Student: The target is a putative zinc ribbon domain-containing protein from Bacteroidota, possibly just one domain of it, and the binder is a nanobody.

Target sequence: MENKIICQSCGMPLDTEAVKGTEKNGLKSNEYCKYCYEDGTFKNPKMNLEDMENNVKNQMKKLELHEYAIQKAVNILPALKRWKSN

Starting nanobody: QVQLVESGGGSVQAGGSLRLSCAASGNTSSIFYVGWFRQAPGKEREGVAALDTSDGITYYADSVKGRFTVSLDNAKNTVYLQMNSLKPEDTALYYCAAVVKEGDSWYYGFPAKKYWGQGTQVTVSA

The two are predicted to dock like this:
């Protein structure tokens, strides 16, 4: 029962309704967080995988997270739905 | 909107043990990472141990691996740092910090804000 739902754009856990993004009809997304996705669209639709990887890395470094935690967060991004279909 | 209170510090002789507590209150459901940091006299603050609350994975500085263990009691919203085989070099002011998913500091991919406790002193005598 440890199968947690994560944002398919940035890897953020979607563990409460408040962090979920919205579809065009206003329903909460079970695939994307509110920081990546709203009203059925990505908030930065031109961002590529490399941009997201660098952004996640830089933000986690500012928060002083352990380097292995940062590496883990960056390493899952290529497999996420938004990025893996090249 | 997260408050952290450390406790459990004190004085102990080398080889002894202490357990630090970091009790969280407020919007605790937003916490995804809790870290223990320490600052010894004349040194820069360093990360000691951490817990990713989303998957339970823990992380340690090399200097404390095998001696320190971080754990979580969800029912009490409390993170513990069990410190065994203490050395004089472990003497420091110990802080916990919580990283939460919300706040004004969000960026693409990882919006987060960090909150600090006030610290608890650990003194290890030879």
């Amino acid at each position: 029962m440890e199968n947690k739902i994560i944002c398919q754009s940035c890897g953020m856990p979607l563990d409460t309704e408040a962090v979920k993004g919205t579809e065009k009809n206003g329903l909460k997304s079970n695939e994307y967080c509110k920081y990546c996705y709203e009203d059925g669209t990505f908030k930065n639709p031109k961002m590529n995988l490399e941009d997201m990887e660098n952004n996640v890395k830089n933000q986690m470094k500012k928060l002083e997270l352990h380097e292995y935690a940062i590496q883990k967060a960056v390493n899952i991004l290529p497999a996420l739905k938004r990025w893996k279909s090249n | 909107q997260v408050q952290l209170v450390e406790s459990g510090g004190g004085s102990v002789q080398a080889g002894g043990s202490l357990r630090l507590s970091c009790a969280a209150s407020g919007n605790t459901s937003s916490i995804f990472y809790v870290g223990w940091f320490r600052q010894a006299p004349g040194k820069e603050r360093e990360g000691v141990a951490a817990l990713d609350t989303s998957d339970g994975i823990t992380y340690y500085a090399d200097s404390v691996k095998g001696r320190f263990t971080v754990s979580l009691d969800n029912a009490k919203n409390t993170v513990y740092l069990q410190m065994n085989s203490l050395k004089p070099e472990d003497t420091a002011l110990y802080y916990c910090a919580a990283v939460v998913k919300e706040g004004d500091s969000w960026y693409y991919g990882f919006p987060a804000k960090k909150y600090w406790g006030q610290g608890t002193q650990v003194t290890v005598s030879a």

Where does it sit?

Tutor: Numbering each chain sequentially, it covers the target's loops around C10 to D15, Y35, N44 and L63 to H66, plus helical residues such as N55, M60 and K72. All structures and binding outcomes here are computed, not measured. Each variant is compared with the baseline, the best design so far.

Student: Is the K113->R variant, in CDR3, predicted to be the better binder?

Tutor: No, predicted comparable, so the baseline stays. Neither positive side chain holds a steady target contact, although the pose shifts and the binder's K114 stops packing against the target's L63.

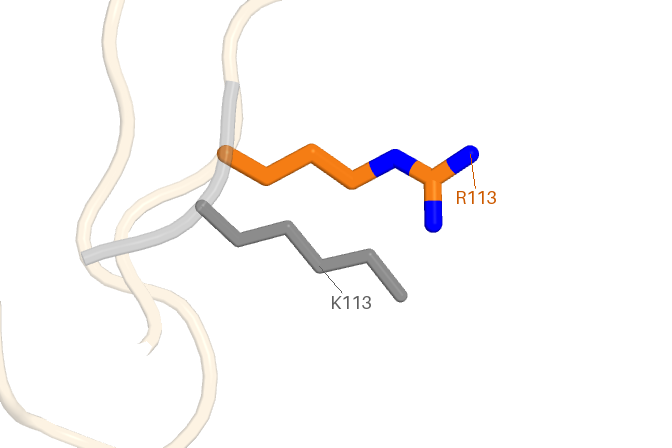
K113->R, with no target residue near enough to draw; close-ups show old side chains gray, new ones orange and target residues blue. Only one of the repeated predictions is pictured each time, with dashes for its possible hydrogen bonds; a bond that most other predictions lack is treated as absent in the text.

Student: With S105->D in CDR3, does the binder become less sticky?

Tutor: No, it is predicted to become stickier, and this is the new baseline. Neither residue steadily touches the target, but the binder's F110 gains packing against the target's C10 and V56. The effect may be indirect, through the loop's shape.

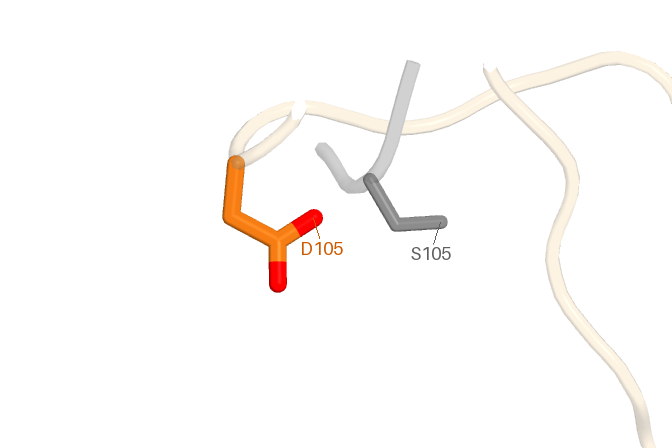
S105->D, with the old binder laid onto the new pose and no target residue near enough to draw.

Student: If we make Y33->F in CDR1 and I57->M in CDR2, do we lose affinity?

Tutor: Yes, predicted affinity falls sharply, and no reliable pose emerges. Y33 packs against the target's L65 and hydrogen-bonds to the H66 backbone, while I57 only grazes K72. Phenylalanine lacks the hydroxyl for that bond, a plausible cause, though the swaps aren't separated.

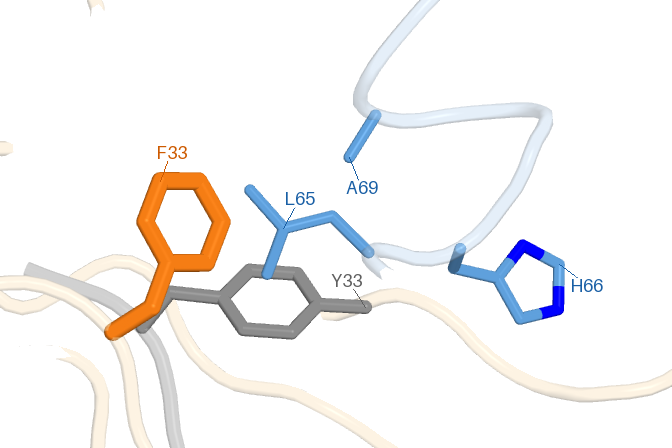
Y33->F beside the target's L65, H66 and A69.

Student: Does Y33->L alone sacrifice binding strength?

Tutor: Yes, a great deal of predicted strength, again without a trustworthy pose. Leucine is hydrophobic but cannot reproduce the ring against the target's L65 or the bond to H66, so greasiness alone seems insufficient.

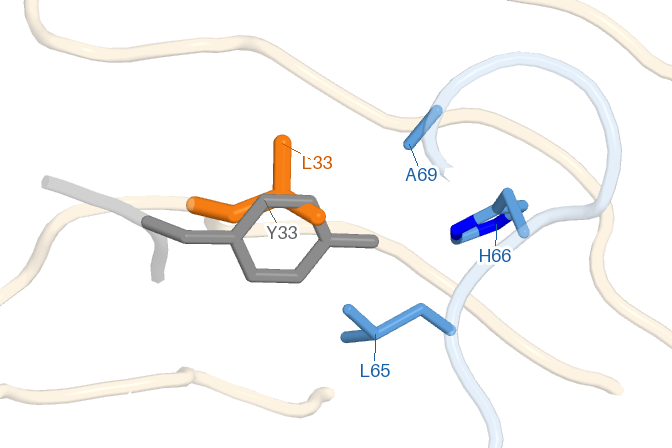
Y33->L beside the target's L65, H66 and A69.

Student: Are V99->I, G109->F and P111->F, all in CDR3, likely to hurt the interaction?

Tutor: Yes, they are predicted to hurt badly, leaving the pose uncertain. In the baseline, V99 rests on the target's L63, G109's backbone bonds to N55, and P111 lies against M12 and Y35. Every swap adds bulk, so crowding is possible, but none can be singled out.

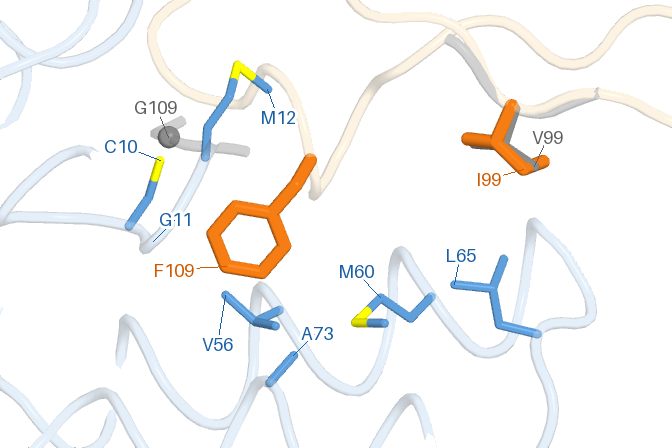
G109->F and V99->I, laid onto the earlier pose, near the target's C10, M12, V56, M60 and L65.

Student: Good or bad for binding: D55->H in CDR2 with K114->E in CDR3?

Tutor: Predicted very bad, with no dependable pose. D55 forms a salt bridge with the target's K72. K114 forms one with E64, and also packs against L63 and bonds to its backbone. Histidine removes a negative partner for K72, and glutamate could repel E64. Either might be responsible.

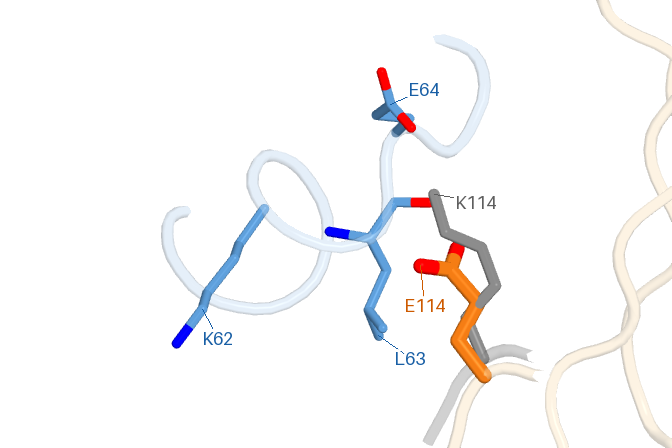
K114->E, laid onto the earlier pose, near the target's K62, L63 and E64.

Student: Is the variant with S54->F and I57->T, both in CDR2, predicted to be the better binder?

Tutor: Yes, predicted far better, and it becomes the baseline. S54 only brushes the target's K4, whereas F54 bonds to K4 through its backbone and packs against K4, I6, P13 and D15. Position 57 skims K72 either way, and the binder's V99 gains packing on the target's L65. The ring covering nonpolar surface is the likelier explanation, though both swaps arrive together.

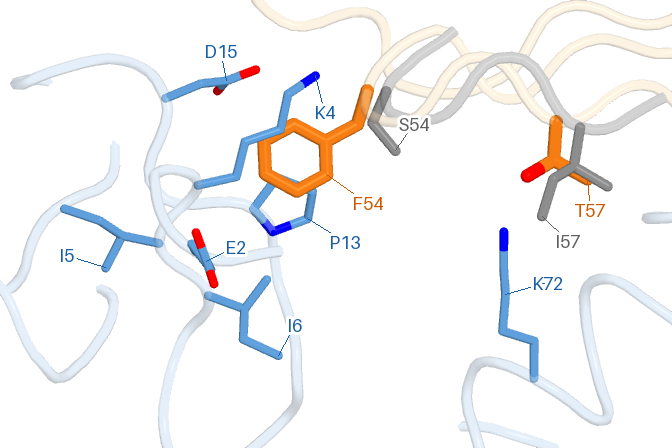
S54->F and I57->T with the target's K4, I6, P13, D15 and K72.

Student: With F32->Y in CDR1, does the binder become less sticky?

Tutor: Yes, much less sticky in the prediction. F32 lightly touches the target's P13, M60 and L65, while Y32 just brushes L63. CDR3 gains contacts with the target's L63 and Y35, but the binder's D52 and Y59 lose their bonds to K72, and F54 leaves I6. Perhaps the hydroxyl suits these nonpolar surroundings poorly and displaces the binder.

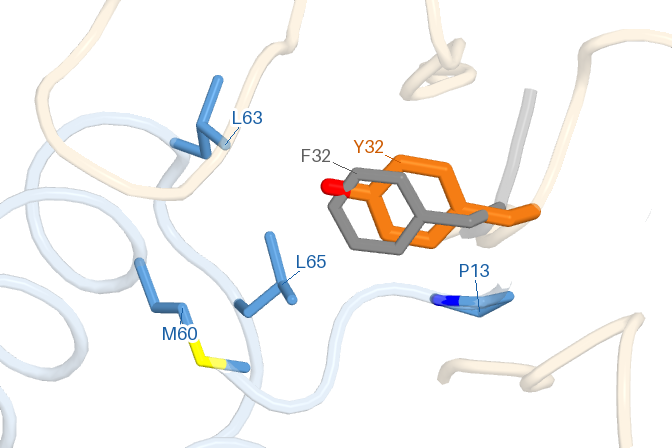
F32->Y near the target's P13, M60, L63 and L65.

Student: If we make Y59->E in CDR2, do we lose affinity?

Tutor: Yes, predicted affinity drops steeply, and no convincing pose remains. Y59 lies against the target's H66, Y68 and A69 and hydrogen-bonds to K72. Glutamate could in principle pair with that lysine, but probably cannot replace the ring's broad surface.

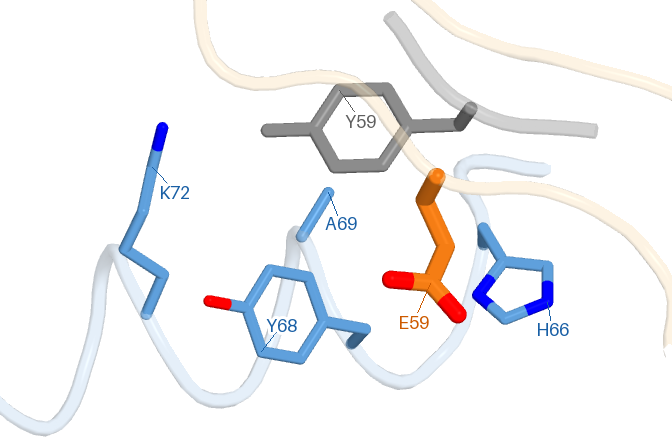
Y59->E beside the target's H66, Y68, A69 and K72.

Student: Does combining S29->Q in CDR1 with Y107->D and K113->R in CDR3 sacrifice binding strength?

Tutor: No, predicted strength improves, and the baseline takes all three. Position 29 stays at the fringe of the target's D15 and T16, and 113 at the fringe of L63. D107 grazes the target's Y35, where Y107 had no steady contact. The binder's G103 gains a backbone bond to Y35, but the contacts don't reveal which swap helps.

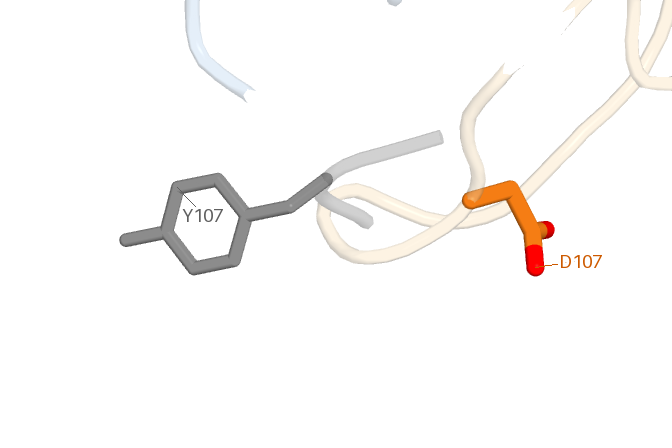
Y107->D, with the old binder laid onto the new pose and no target residue near enough to draw.

Student: Is going back with F54->S likely to hurt the interaction?

Tutor: Yes, it is predicted to hurt. The packing and the bond to the target's K4 give way to a faint touch on P13. The binder's Y33 gains the target's A69, while Y108 loses packing on N44. Since T57 stays, this isolates a benefit from F54, which we keep.

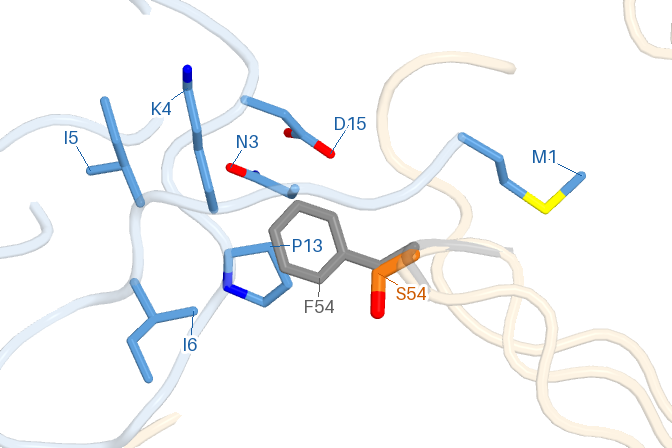
F54->S near the target's K4, I6, P13 and D15.

Student: Good or bad for binding: R113->K?

Tutor: Neither, by prediction, so R113 stays. Both residues only graze the target's L63, though the binder's F110 loses a backbone bond to Q59. The earlier gain therefore probably comes from the binder's Q29, D107 or both.

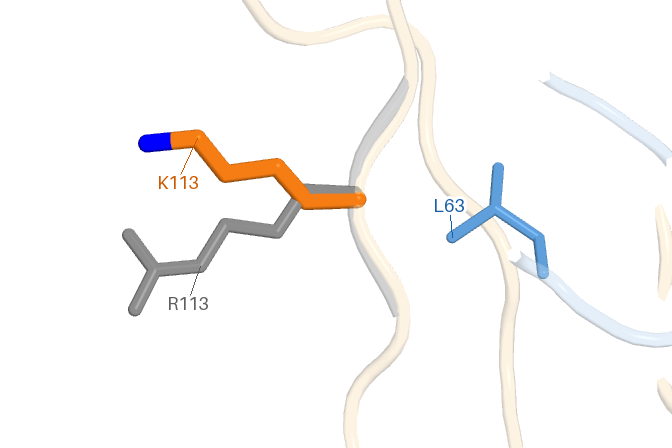
R113->K beside the target's L63.

Student: Is the variant with F54->R, plus G109->F and A112->S in CDR3, predicted to be the better binder?

Tutor: No, predicted far worse. R54 merely skims the target's K4, G11 and P13. F109 packs against N44, M47, M52 and N55, but glycine's backbone bonds to N55 and Q59 disappear. S112 brushes L63 and lacks alanine's backbone bond to Q59. The binder's Y59 also loses its bond to the target's K72. The new packing apparently cannot compensate, though no single swap can be blamed.

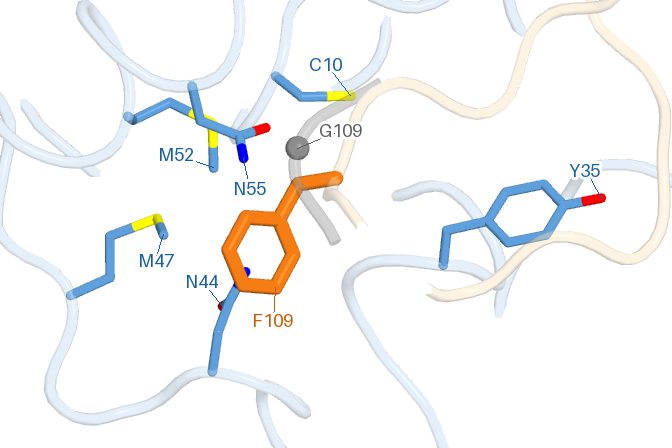
G109->F among the target's C10, Y35, N44, M47, M52 and N55.

Student: With Y59->H, does the binder become less sticky?

Tutor: Yes, it is predicted to be far less sticky. Histidine still packs against the target's H66 and Y68, but loses A69 and the bond to K72. The binder's neighboring Y60 loses its backbone bond to H66 too. With the glutamate result, this suggests the position needs tyrosine's size and reach.

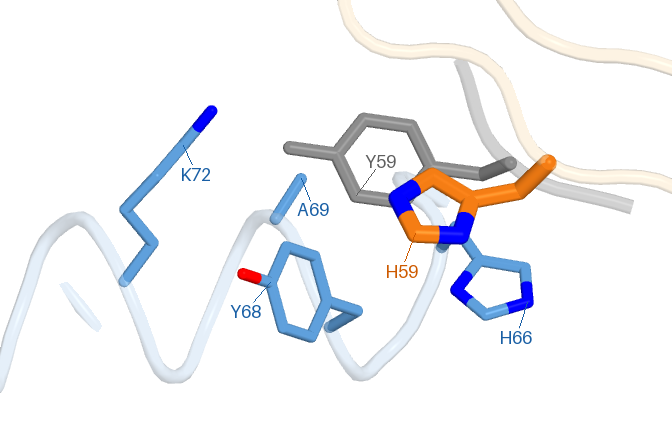
Y59->H beside the target's H66, Y68, A69 and K72.

Student: If we make Y33->N, F54->Q and, in CDR3, G103->N, do we lose affinity?

Tutor: Yes, predicted affinity falls a long way. N33 keeps the target's L65 but loses the H66 bond. Q54 retains packing on K4 and P13, without I6, D15 or the backbone bond. N103 only brushes Y35, where glycine's backbone bonded. Losing both rings fits the earlier results, but each swap's share is unknown.

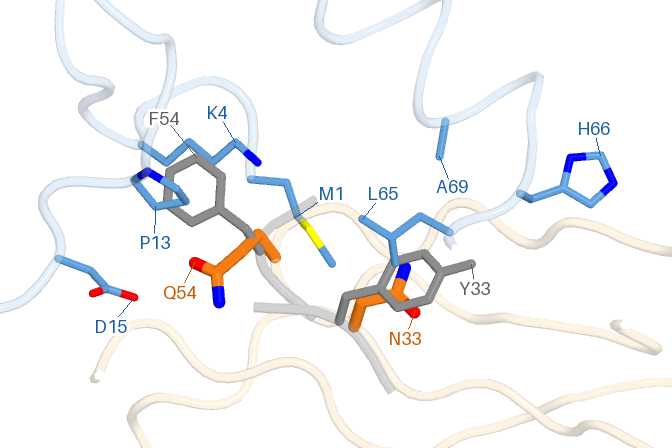
F54->Q and Y33->N with the target's K4, P13, D15, L65, H66 and A69.

Student: Does D104->L in CDR3 sacrifice binding strength?

Tutor: No, predicted strength is preserved, and the baseline is unchanged. Both residues make only glancing contact with the target's Y35, which may be why trading charge for a hydrophobic side chain matters little.

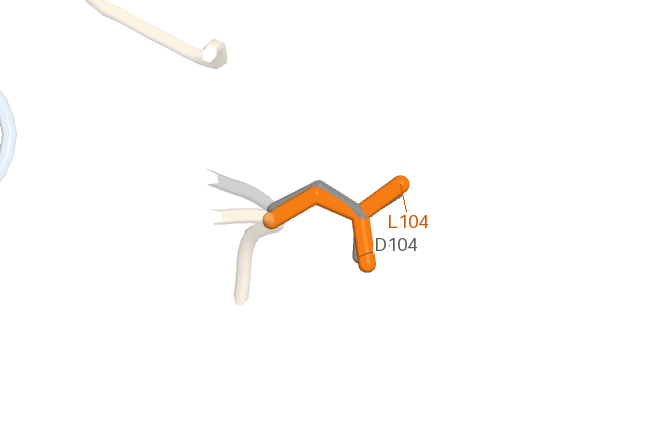
D104->L, with no target residue near enough to draw.

Student: Is Y108->N in CDR3 likely to hurt the interaction?

Tutor: No, it is predicted to stay about the same, so Y108 remains. Tyrosine packs against the target's K43 and N44 and bonds to the K43 backbone. Asparagine packs against M47 instead. Both keep a backbone bond to N55, which may matter more than the ring.

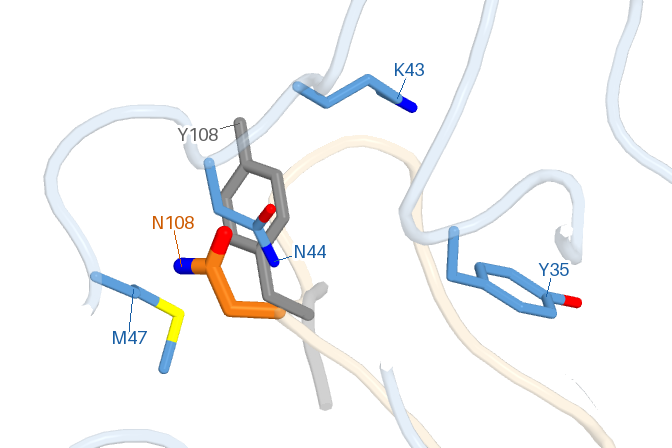
Y108->N near the target's Y35, K43, N44 and M47.

Student: Which design is best overall?

Tutor: The one carrying S29->Q, S54->F, I57->T, S105->D, Y107->D and K113->R. It is predicted to bind far better than the start, with a confidently modelled interface.

Final nanobody: QVQLVESGGGSVQAGGSLRLSCAASGNTQSIFYVGWFRQAPGKEREGVAALDTFDGTTYYADSVKGRFTVSLDNAKNTVYLQMNSLKPEDTALYYCAAVVKEGDDWDYGFPARKYWGQGTQVTVSA

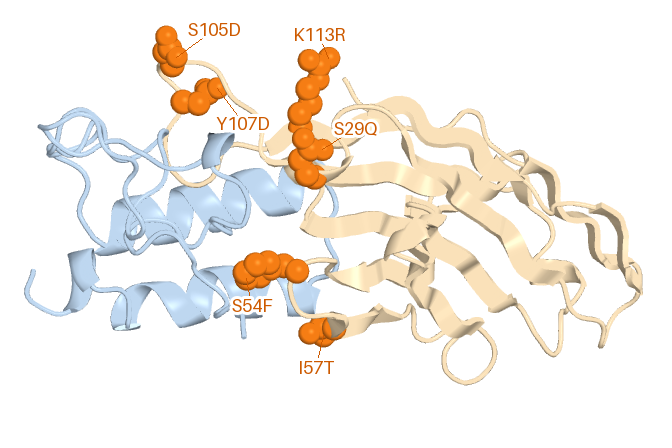
The whole final complex, with the target pale blue, the binder pale orange and side chains that differ from the start as orange spheres.

Student: What does this target want from a binder?

Tutor: The predictions favor aromatic side chains in CDR1 and CDR2: Y33 against the target's L65 and H66, Y59 along H66 to K72, and F54 over K4, I6 and P13. They disfavor replacing these, or adding a hydroxyl to the binder's F32.

They also favor keeping complementary charges, with the binder's D52 and D55 facing the target's K72, R45 and K114 facing E64, and K101 facing D15, though none is tested alone. In CDR3, F110 covers the target's C10 to P13 and M60, while the backbone around G109 and A112 bonds to N55 and Q59. Added bulk there looks risky, although that evidence comes from combined swaps. Binder positions 104, 108 and 113 tolerate the alternatives tried, and the predictions favor keeping D105 and the Q29 and D107 pair, whose benefits may be indirect.